Fitting a helical minibinder to a DUF6879 protein surface

A surface that mixes exposed hydrocarbon, bare backbone and charged groups poses an awkward chemical problem. A binder must cover the greasy parts without stranding a charge away from water or crowding the backbone. The target here is a DUF6879 domain-containing protein from Pseudonocardia halophobica, and the binder is a helical miniprotein of 94 residues. All structures and binding effects described are computed, and however plausible, none has been measured.

Target sequence: MMGCSSSGFVESAQLVGVSALEGWLAEHCSSRLFLCTTRSDEVVLRAAASRGVPLDHLRIGGERPTTPLATSTRVRTRSVSKTRACAELGGLHEDFLLLDDAQALRLAYDDHDRLVVGFVEPEDAVNRYRLIRDVLWVAAGQADRHFLRSSSTS

Starting binder sequence: SKVADELEELFKDLDPNDPDVKRAMRLVRKLRQFFKDHKNAIAIRERRLKKAGGKERAKIKRLLNLLRTDGPRKAEEYRLAILALYRRVLAKQQ

Predicted starting complex, target first:
Amino acid sequence: MMGCSSSGFVESAQLVGVSALEGWLAEHCSSRLFLCTTRSDEVVLRAAASRGVPLDHLRIGGERPTTPLATSTRVRTRSVSKTRACAELGGLHEDFLLLDDAQALRLAYDDHDRLVVGFVEPEDAVNRYRLIRDVLWVAAGQADRHFLRSSSTS
Amino acid sequence: SKVADELEELFKDLDPNDPDVKRAMRLVRKLRQFFKDHKNAIAIRERRLKKAGGKERAKIKRLLNLLRTDGPRKAEEYRLAILALYRRVLAKQQ
Repeated sequence: MMGCSSSGFVESAQLVGVSALEGWLAEHCSSRLFLCTTRSDEVVLRAAASRGVPLDHLRIGGERPTTPLATSTRVRTRSVSKTRACAELGGLHEDFLLLDDAQALRLAYDDHDRLVVGFVEPEDAVNRYRLIRDVLWVAAGQADRHFLRSSSTS
Repeated sequence: SKVADELEELFKDLDPNDPDVKRAMRLVRKLRQFFKDHKNAIAIRERRLKKAGGKERAKIKRLLNLLRTDGPRKAEEYRLAILALYRRVLAKQQ
């Protein structure tokens, strides 16, 4: 797979360009999407939402996007602080899409928070992304409930 | 960390205003923070594992496996990126 196992051998990895992202998702995703972002990236969110399947969006390290797309009824959004994500995963969180719980696209950004390319992850890496999703999605939900209870009792 | 300190030392006599040097110093700071976060996450999981049973124990073991196997890989990515910037700065001087 691109990058990790073949550092310098990017040719063996499948890439998805920014302009091809919507089409690729239409072709490869059939039932549901999970999007994990550390960036304020409406391009990826718009492309994911345009697929028209249920979308769970986890935002790390910022306010939830307030655009109409991010608040649609087909999109569930949770936020977790960067501090909490680091405590849970020791800095191993990444930007990614998980399609149908079975295929992962790792998202690469430049220094200006613009999406550069997606890397199609090999099948044997998908379990790592499922675990990351499971850990952070739960943590984001727990943080919301804990915060609300603390505010109520003060 | 010792690794981050050694990497930073490579740049001590280079032009601090060089954009590549500035970027490398940002990466060194990120690497230091990564080591701190990684160590803490492992420690938290190890403490919880001592008290966990059943399905909670299995979940913690999977998380510890992820932290232990992927942590060194991410640290090496930082190291290689910093070294690439160092070589780029040296090439500009010669």

On the target, a helical stretch from C86 to L89 runs into a loop of G90, G91 and L92. Another helix presents R128, L131, I132 and V135, and a separate loop carries D111. The binder meets this site with its second and third helices. Each candidate is compared with the reference, the best design so far, which is initially the starting binder. Mutated positions always belong to the binder.

The first candidate changes H to R at position 38 and L to S at position 66. By the model's reckoning, it is a weaker binder than the reference. H38, on helix 2, only grazes target G90, whereas L66, on helix 3, lies against target R128 and L131. Serine is too short and polar to replace that hydrocarbon, a likely cost, though the arginine may contribute. No reliable bound arrangement emerges, so the new contacts are unknown.

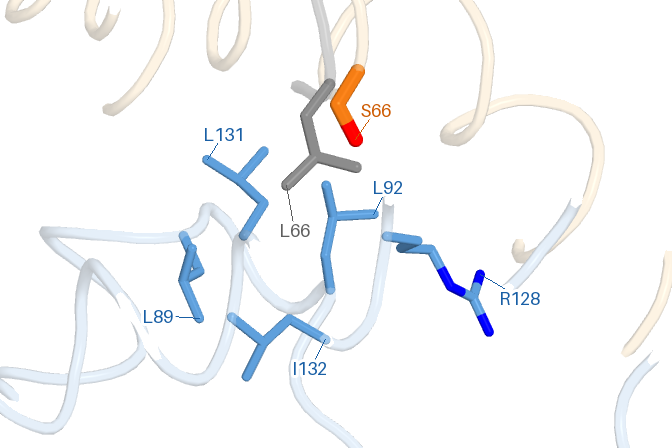
L to S at position 66 near target L92, R128 and L131, with the old side chain gray, the new one orange and target residues blue. Dashes in these pictures mark polar contacts in a single prediction; some don't hold up in repeat predictions, and the text doesn't count them.

The next combines R to Y at position 23 with A to M at position 41, both on helix 2. It would seem that these mutations leave predicted affinity much lower. R23 forms a salt bridge with target D111, which neutral tyrosine cannot keep. A41 sits lightly over target C86 through G90, where methionine may lack room. The model cannot place this candidate with confidence, so both explanations are inferences.

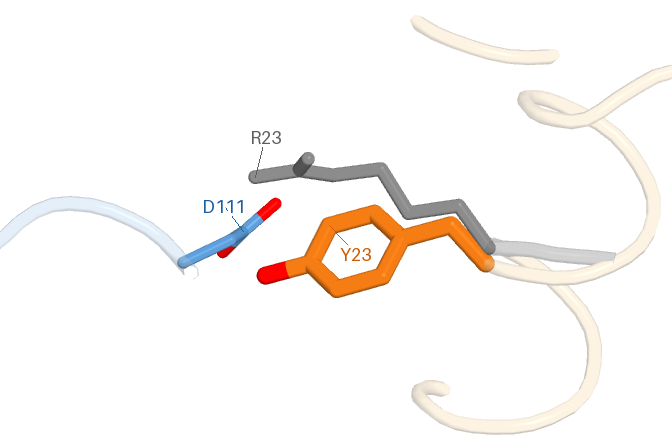
R to Y at position 23 beside target D111, with the variant laid onto the reference pose.

For F to H at position 34 with D to E at position 37, the predicted result is a steep decline from the reference. On helix 2, F34 covers target G90, G91 and L92, and D37 rests against target C86 and G90. Histidine makes the first contact more polar, while glutamate extends a charge farther toward the target. Either could be unwelcome, but there is no dependable complex to inspect.

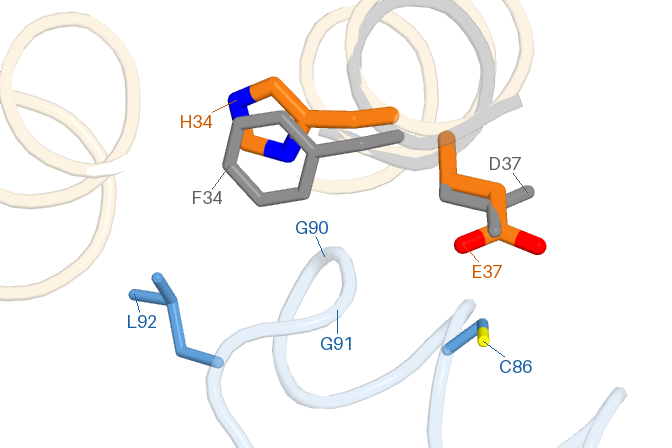
F to H at position 34 and D to E at position 37 near target C86, G90, G91 and L92, overlaid on the reference pose.

Changing R to E at position 45 and D to Q at position 70 strongly disfavors binding in the model. R45, on helix 2, lies along target E88, pairing with its charge and hydrogen bonding to its backbone. D70, on helix 3, touches target L92 and pairs with target R128. The binding geometry becomes uncertain. Both salt bridges are forfeited, and the new glutamate would plausibly repel target E88.

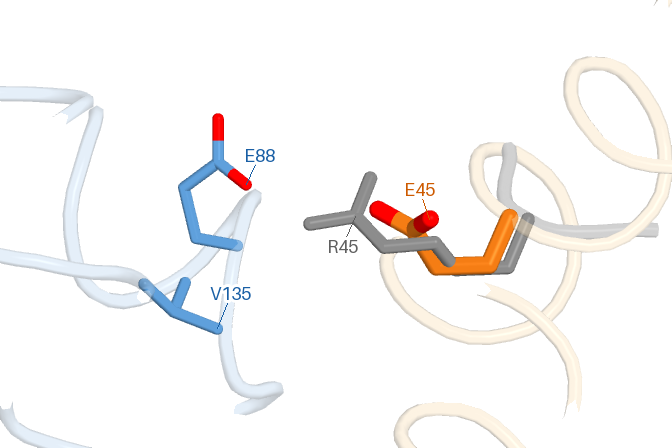
R to E at position 45 near target E88 and V135, overlaid on the reference pose.

In the presence of A to K at position 41 and L to V at position 63, predicted binding appears greatly diminished. L63, on helix 3, contacts target L131 and V135, and valine has less reach. Lysine puts a long, charged chain where alanine skims the target. No trustworthy pose results, but a second loss involving a larger residue at 41 suggests crowding.

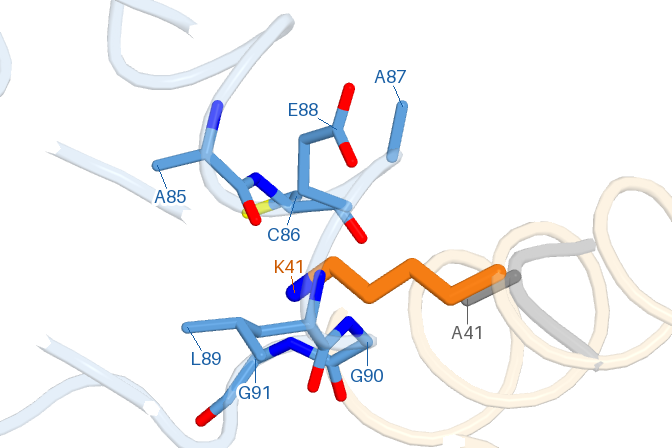
A to K at position 41 facing target A85 through G91, overlaid on the reference pose.

Per the model, D to E at position 37 with L to V at position 67 probably impairs recognition severely. L67, on helix 3, nestles against target L89, a hydrophobic contact that the shorter valine may miss. Glutamate again lengthens the side chain beside target C86 and G90. The placement is unreliable, and the blame cannot be divided.

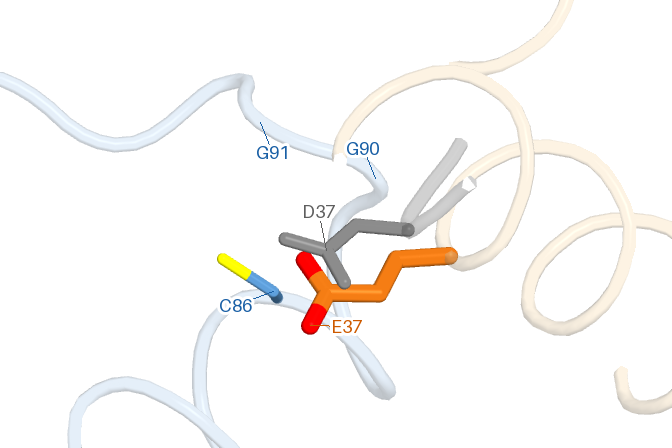
D to E at position 37 beside target C86, G90 and G91.

With R to F at position 45 and E to L at position 77, the model reckons the candidate a far weaker binder. E77, on helix 3, has no lasting contact with the target. Phenylalanine can make neither of the polar bonds between R45 and target E88, which may matter, although the prediction yields no firm pose.

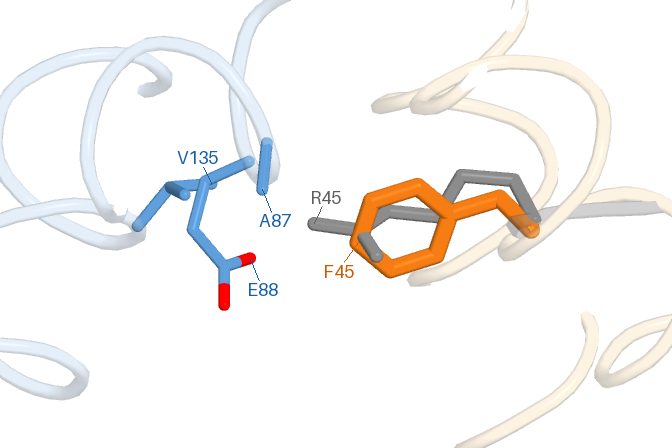
R to F at position 45 near target A87, E88 and V135, overlaid on the reference pose.

It would seem that R to E at position 62 and K to R at position 74, both on helix 3, leave predicted affinity lower. R62 brushes target L131, while K74 lies against target L92 and hydrogen bonds to the backbone of target G91. Arginine keeps the charge at 74 but has a broader tip that may fit poorly, and the charge reversal at 62 may also cost something. The new contacts remain unresolved.

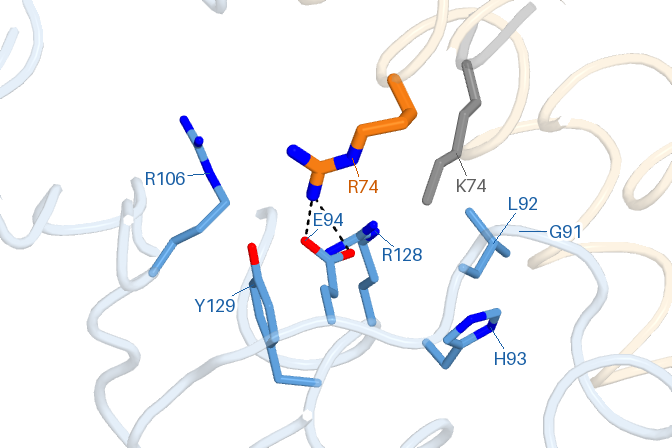
K to R at position 74 near target G91, L92, E94 and R128.

For R to N at position 45 with K to F at position 74, the forecast is a decline from the reference. Asparagine probably falls short of arginine's reach toward target E88, and phenylalanine has no side-chain donor for the backbone of target G91. Again the model settles on no convincing complex.

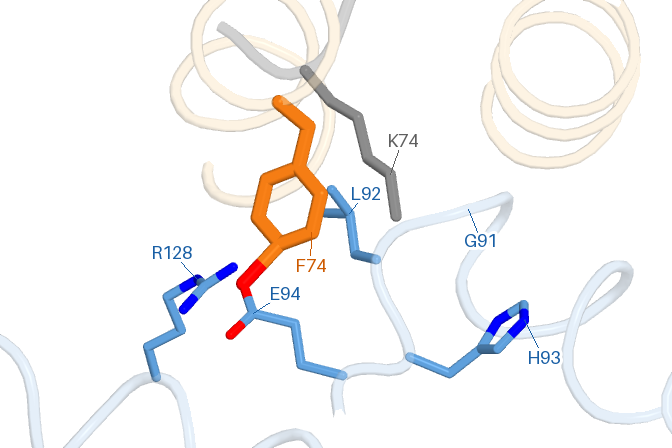
K to F at position 74 near target G91, L92, E94 and R128.

Changing R to W at position 45 and L to F at position 66 favors binding in the model. W45 gives up the salt bridge to target E88 but keeps a hydrogen bond to its backbone. Tryptophan has a ring NH, so a donor with enough reach may be what the earlier replacements lack. F66 retains leucine's contacts with target R128 and L131 and adds target L92 and I132, suggesting fuller coverage of the hydrophobic patch. Elsewhere, binder I44 settles against target A87, and binder R48 takes over the pairing with target E88. Neither mutation can be credited alone, and both enter the new reference.

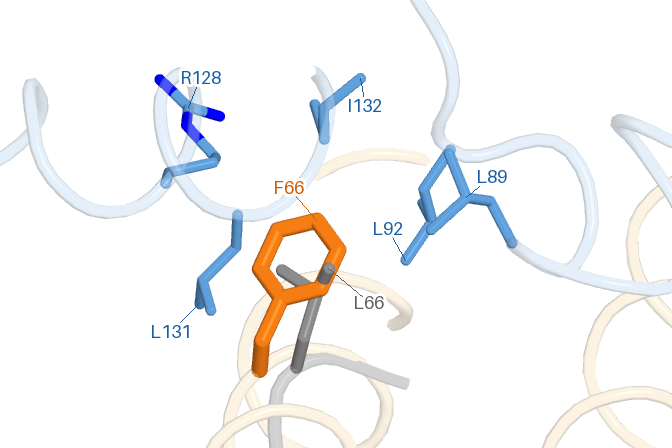
L to F at position 66 among target L89, L92, R128, L131 and I132.

In the presence of F to L at position 34 and D to G at position 70, predicted binding appears enhanced. F34 contacts target G91 and L92 in the reference, but L34 keeps only G91. Glycine at 70 abandons the salt bridge to target R128 and just skims target L92. These lost contacts do not explain the gain, though they show that neither the ring nor the ion pair is essential in this setting. Both mutations are carried forward.

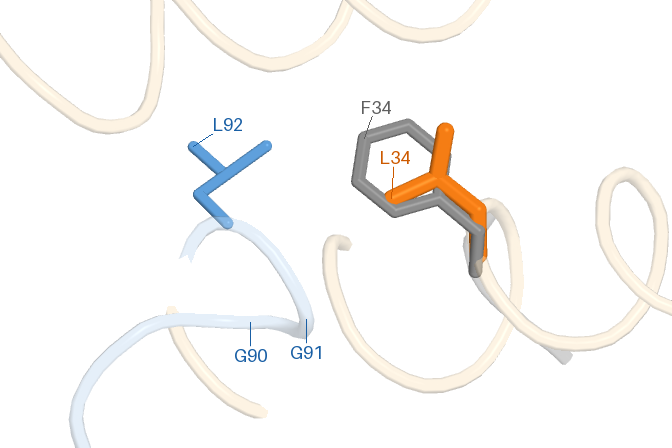
F to L at position 34 beside target G90, G91 and L92.

Per the model, I to Y at position 44 with L to V at position 63 probably enhances recognition. On helix 2, the packing of I44 against target A87 gives way to glancing contacts with A87 and E88. The packing of L63 against target V135 likewise becomes a light touch on E88, L131 and V135, and binder L34 loses its hold on target G91. The contacts again offer no clear reason. Valine's acceptance here does cast more suspicion on the lysine at 41 that accompanied it earlier. This candidate becomes the reference.

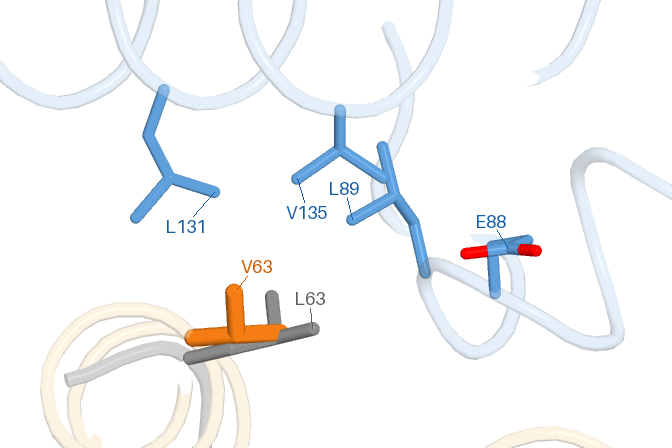
L to V at position 63 near target E88, L89, L131 and V135.

With Y to I at position 44 and R to E at position 47, the model reckons the candidate about as good a binder as the reference. Isoleucine restores packing on target A87, while position 47, on helix 2, makes no persistent contact either way. Binder R48 gains a salt bridge with target E88 but also approaches the like charge of target R84, and these effects may cancel. Tyrosine thus seems dispensable at 44, but the reference stands.

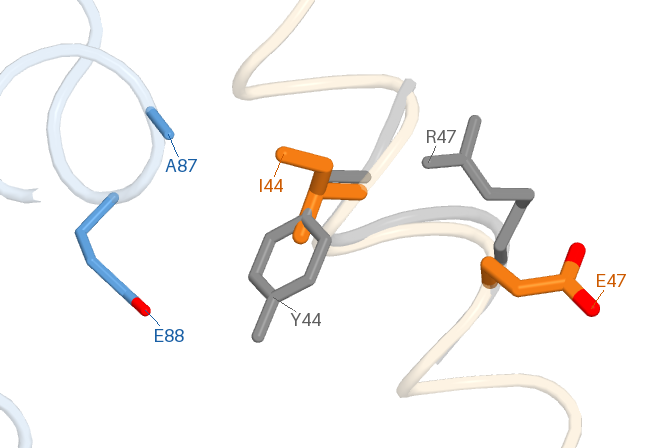
Y to I at position 44 and R to E at position 47, with target A87 and E88.

It would seem that A to W at position 41 and R to G at position 62 leave predicted affinity far lower. R62 now packs against target L131, and glycine removes that side chain while possibly loosening the helix. No credible pose is found. Methionine, lysine and tryptophan at 41 have each accompanied a large loss, consistent with a gap too narrow for them.

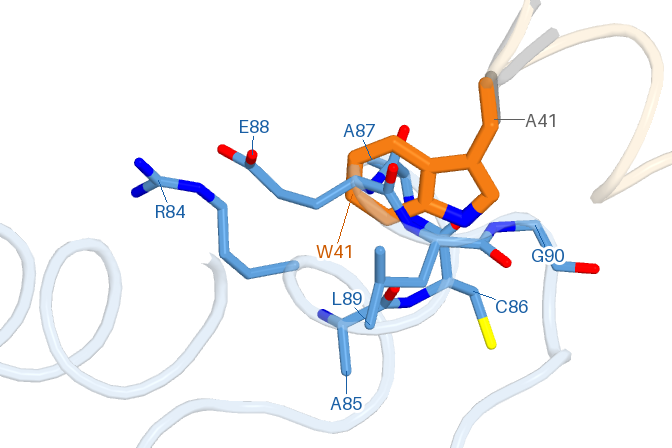
A to W at position 41 facing target R84 through G90, overlaid on the reference pose.

For R to Q at position 62 with L to E at position 67, the prediction is a sharp decline, and the binder adopts a different pose. Q62 only grazes target L131, where arginine had packed. E67 lies against target L92, where leucine had met L89. A carboxylate is a poor partner for leucine, which may drive the shift.

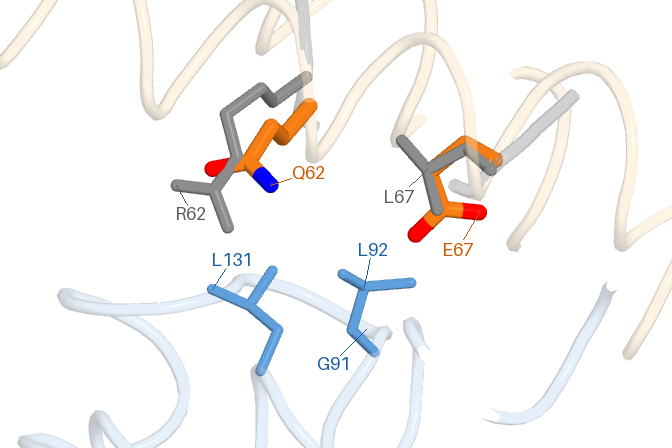
L to E at position 67 and R to Q at position 62 near target G91, L92 and L131, with the old binder laid onto the new pose.

Changing D to E at position 37 and G to Q at position 71 disfavors binding in the model. E37 keeps target C86 but loses G90, while position 71, on helix 3, still only brushes target L92. Binder H38, A41 and Y44 gain packing on target L92, L89 and E88, respectively, but binder K74 slips off L92. Added contacts evidently need not help, and glutamate at 37 is once more a suspect.

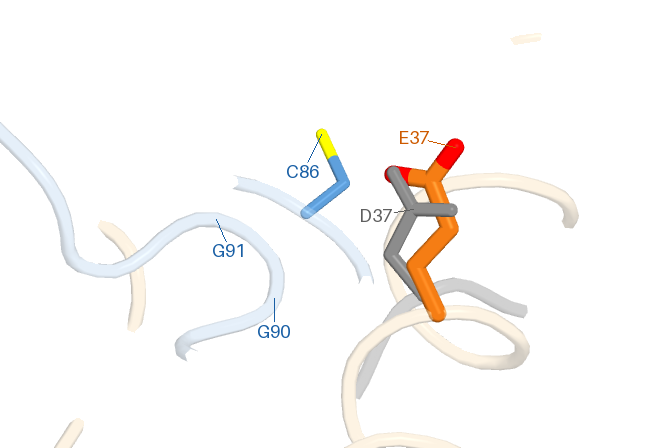
D to E at position 37, with target C86, G90 and G91.

In the presence of D to W at position 37 and H to A at position 38, predicted binding appears essentially unaffected. W37 keeps target C86 and G90 and spreads onto K82 and G91, while A38 gives up histidine's faint contact with target L92. Bulk is therefore tolerated at 37, so glutamate's trouble may lie in where it puts its charge. The reference is retained.

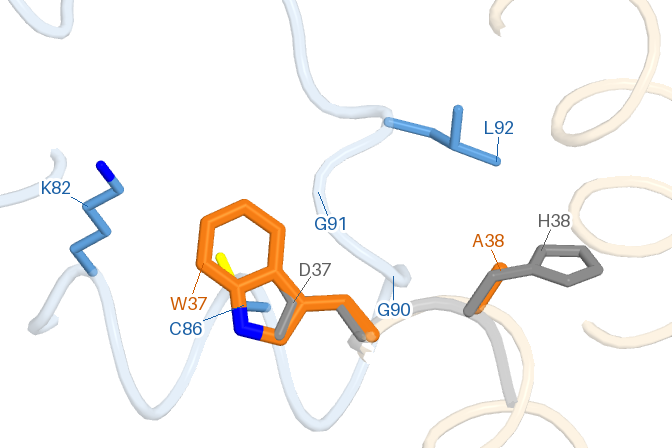
D to W at position 37 and H to A at position 38 near target K82, C86, G90, G91 and L92.

The best design overall carries L34, Y44, W45, V63, F66 and G70. It is predicted to bind far better than the starting binder, and its interface is modelled with confidence.

Final binder sequence: SKVADELEELFKDLDPNDPDVKRAMRLVRKLRQLFKDHKNAIAYWERRLKKAGGKERAKIKRVLNFLRTGGPRKAEEYRLAILALYRRVLAKQQ

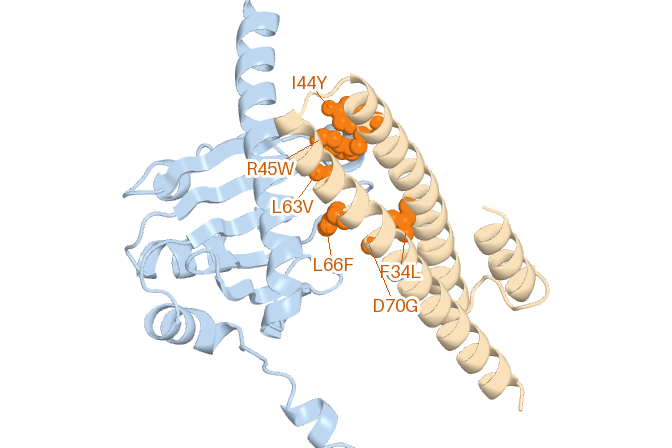
The final complex, with the target pale blue, the binder pale orange and side chains that differ from the start as orange spheres.

The predictions favor a hydrophobic center on binder helix 3, with F66 spanning target L89, L92, R128, L131 and I132, and L67 against target L89. Long side chains flank it, R62 on target L131 and K74 on target L92. Helix 2 supplies R23 to pair with target D111, W45 to hydrogen bond to the backbone of target E88, and aspartate or tryptophan at 37 to cover target C86 and G90. Smaller residues are accepted at 34, 63 and 70, and binder R73 remains near the like charge of target R128 with its cost untested.

Because the mutations come in pairs, preferences at single positions remain inferences. Within that limit, the predictions favor keeping alanine at 41 and avoiding glutamate at 37, short or polar residues at 66 and 67, and side chains at 45 that cannot donate a hydrogen bond to the target backbone.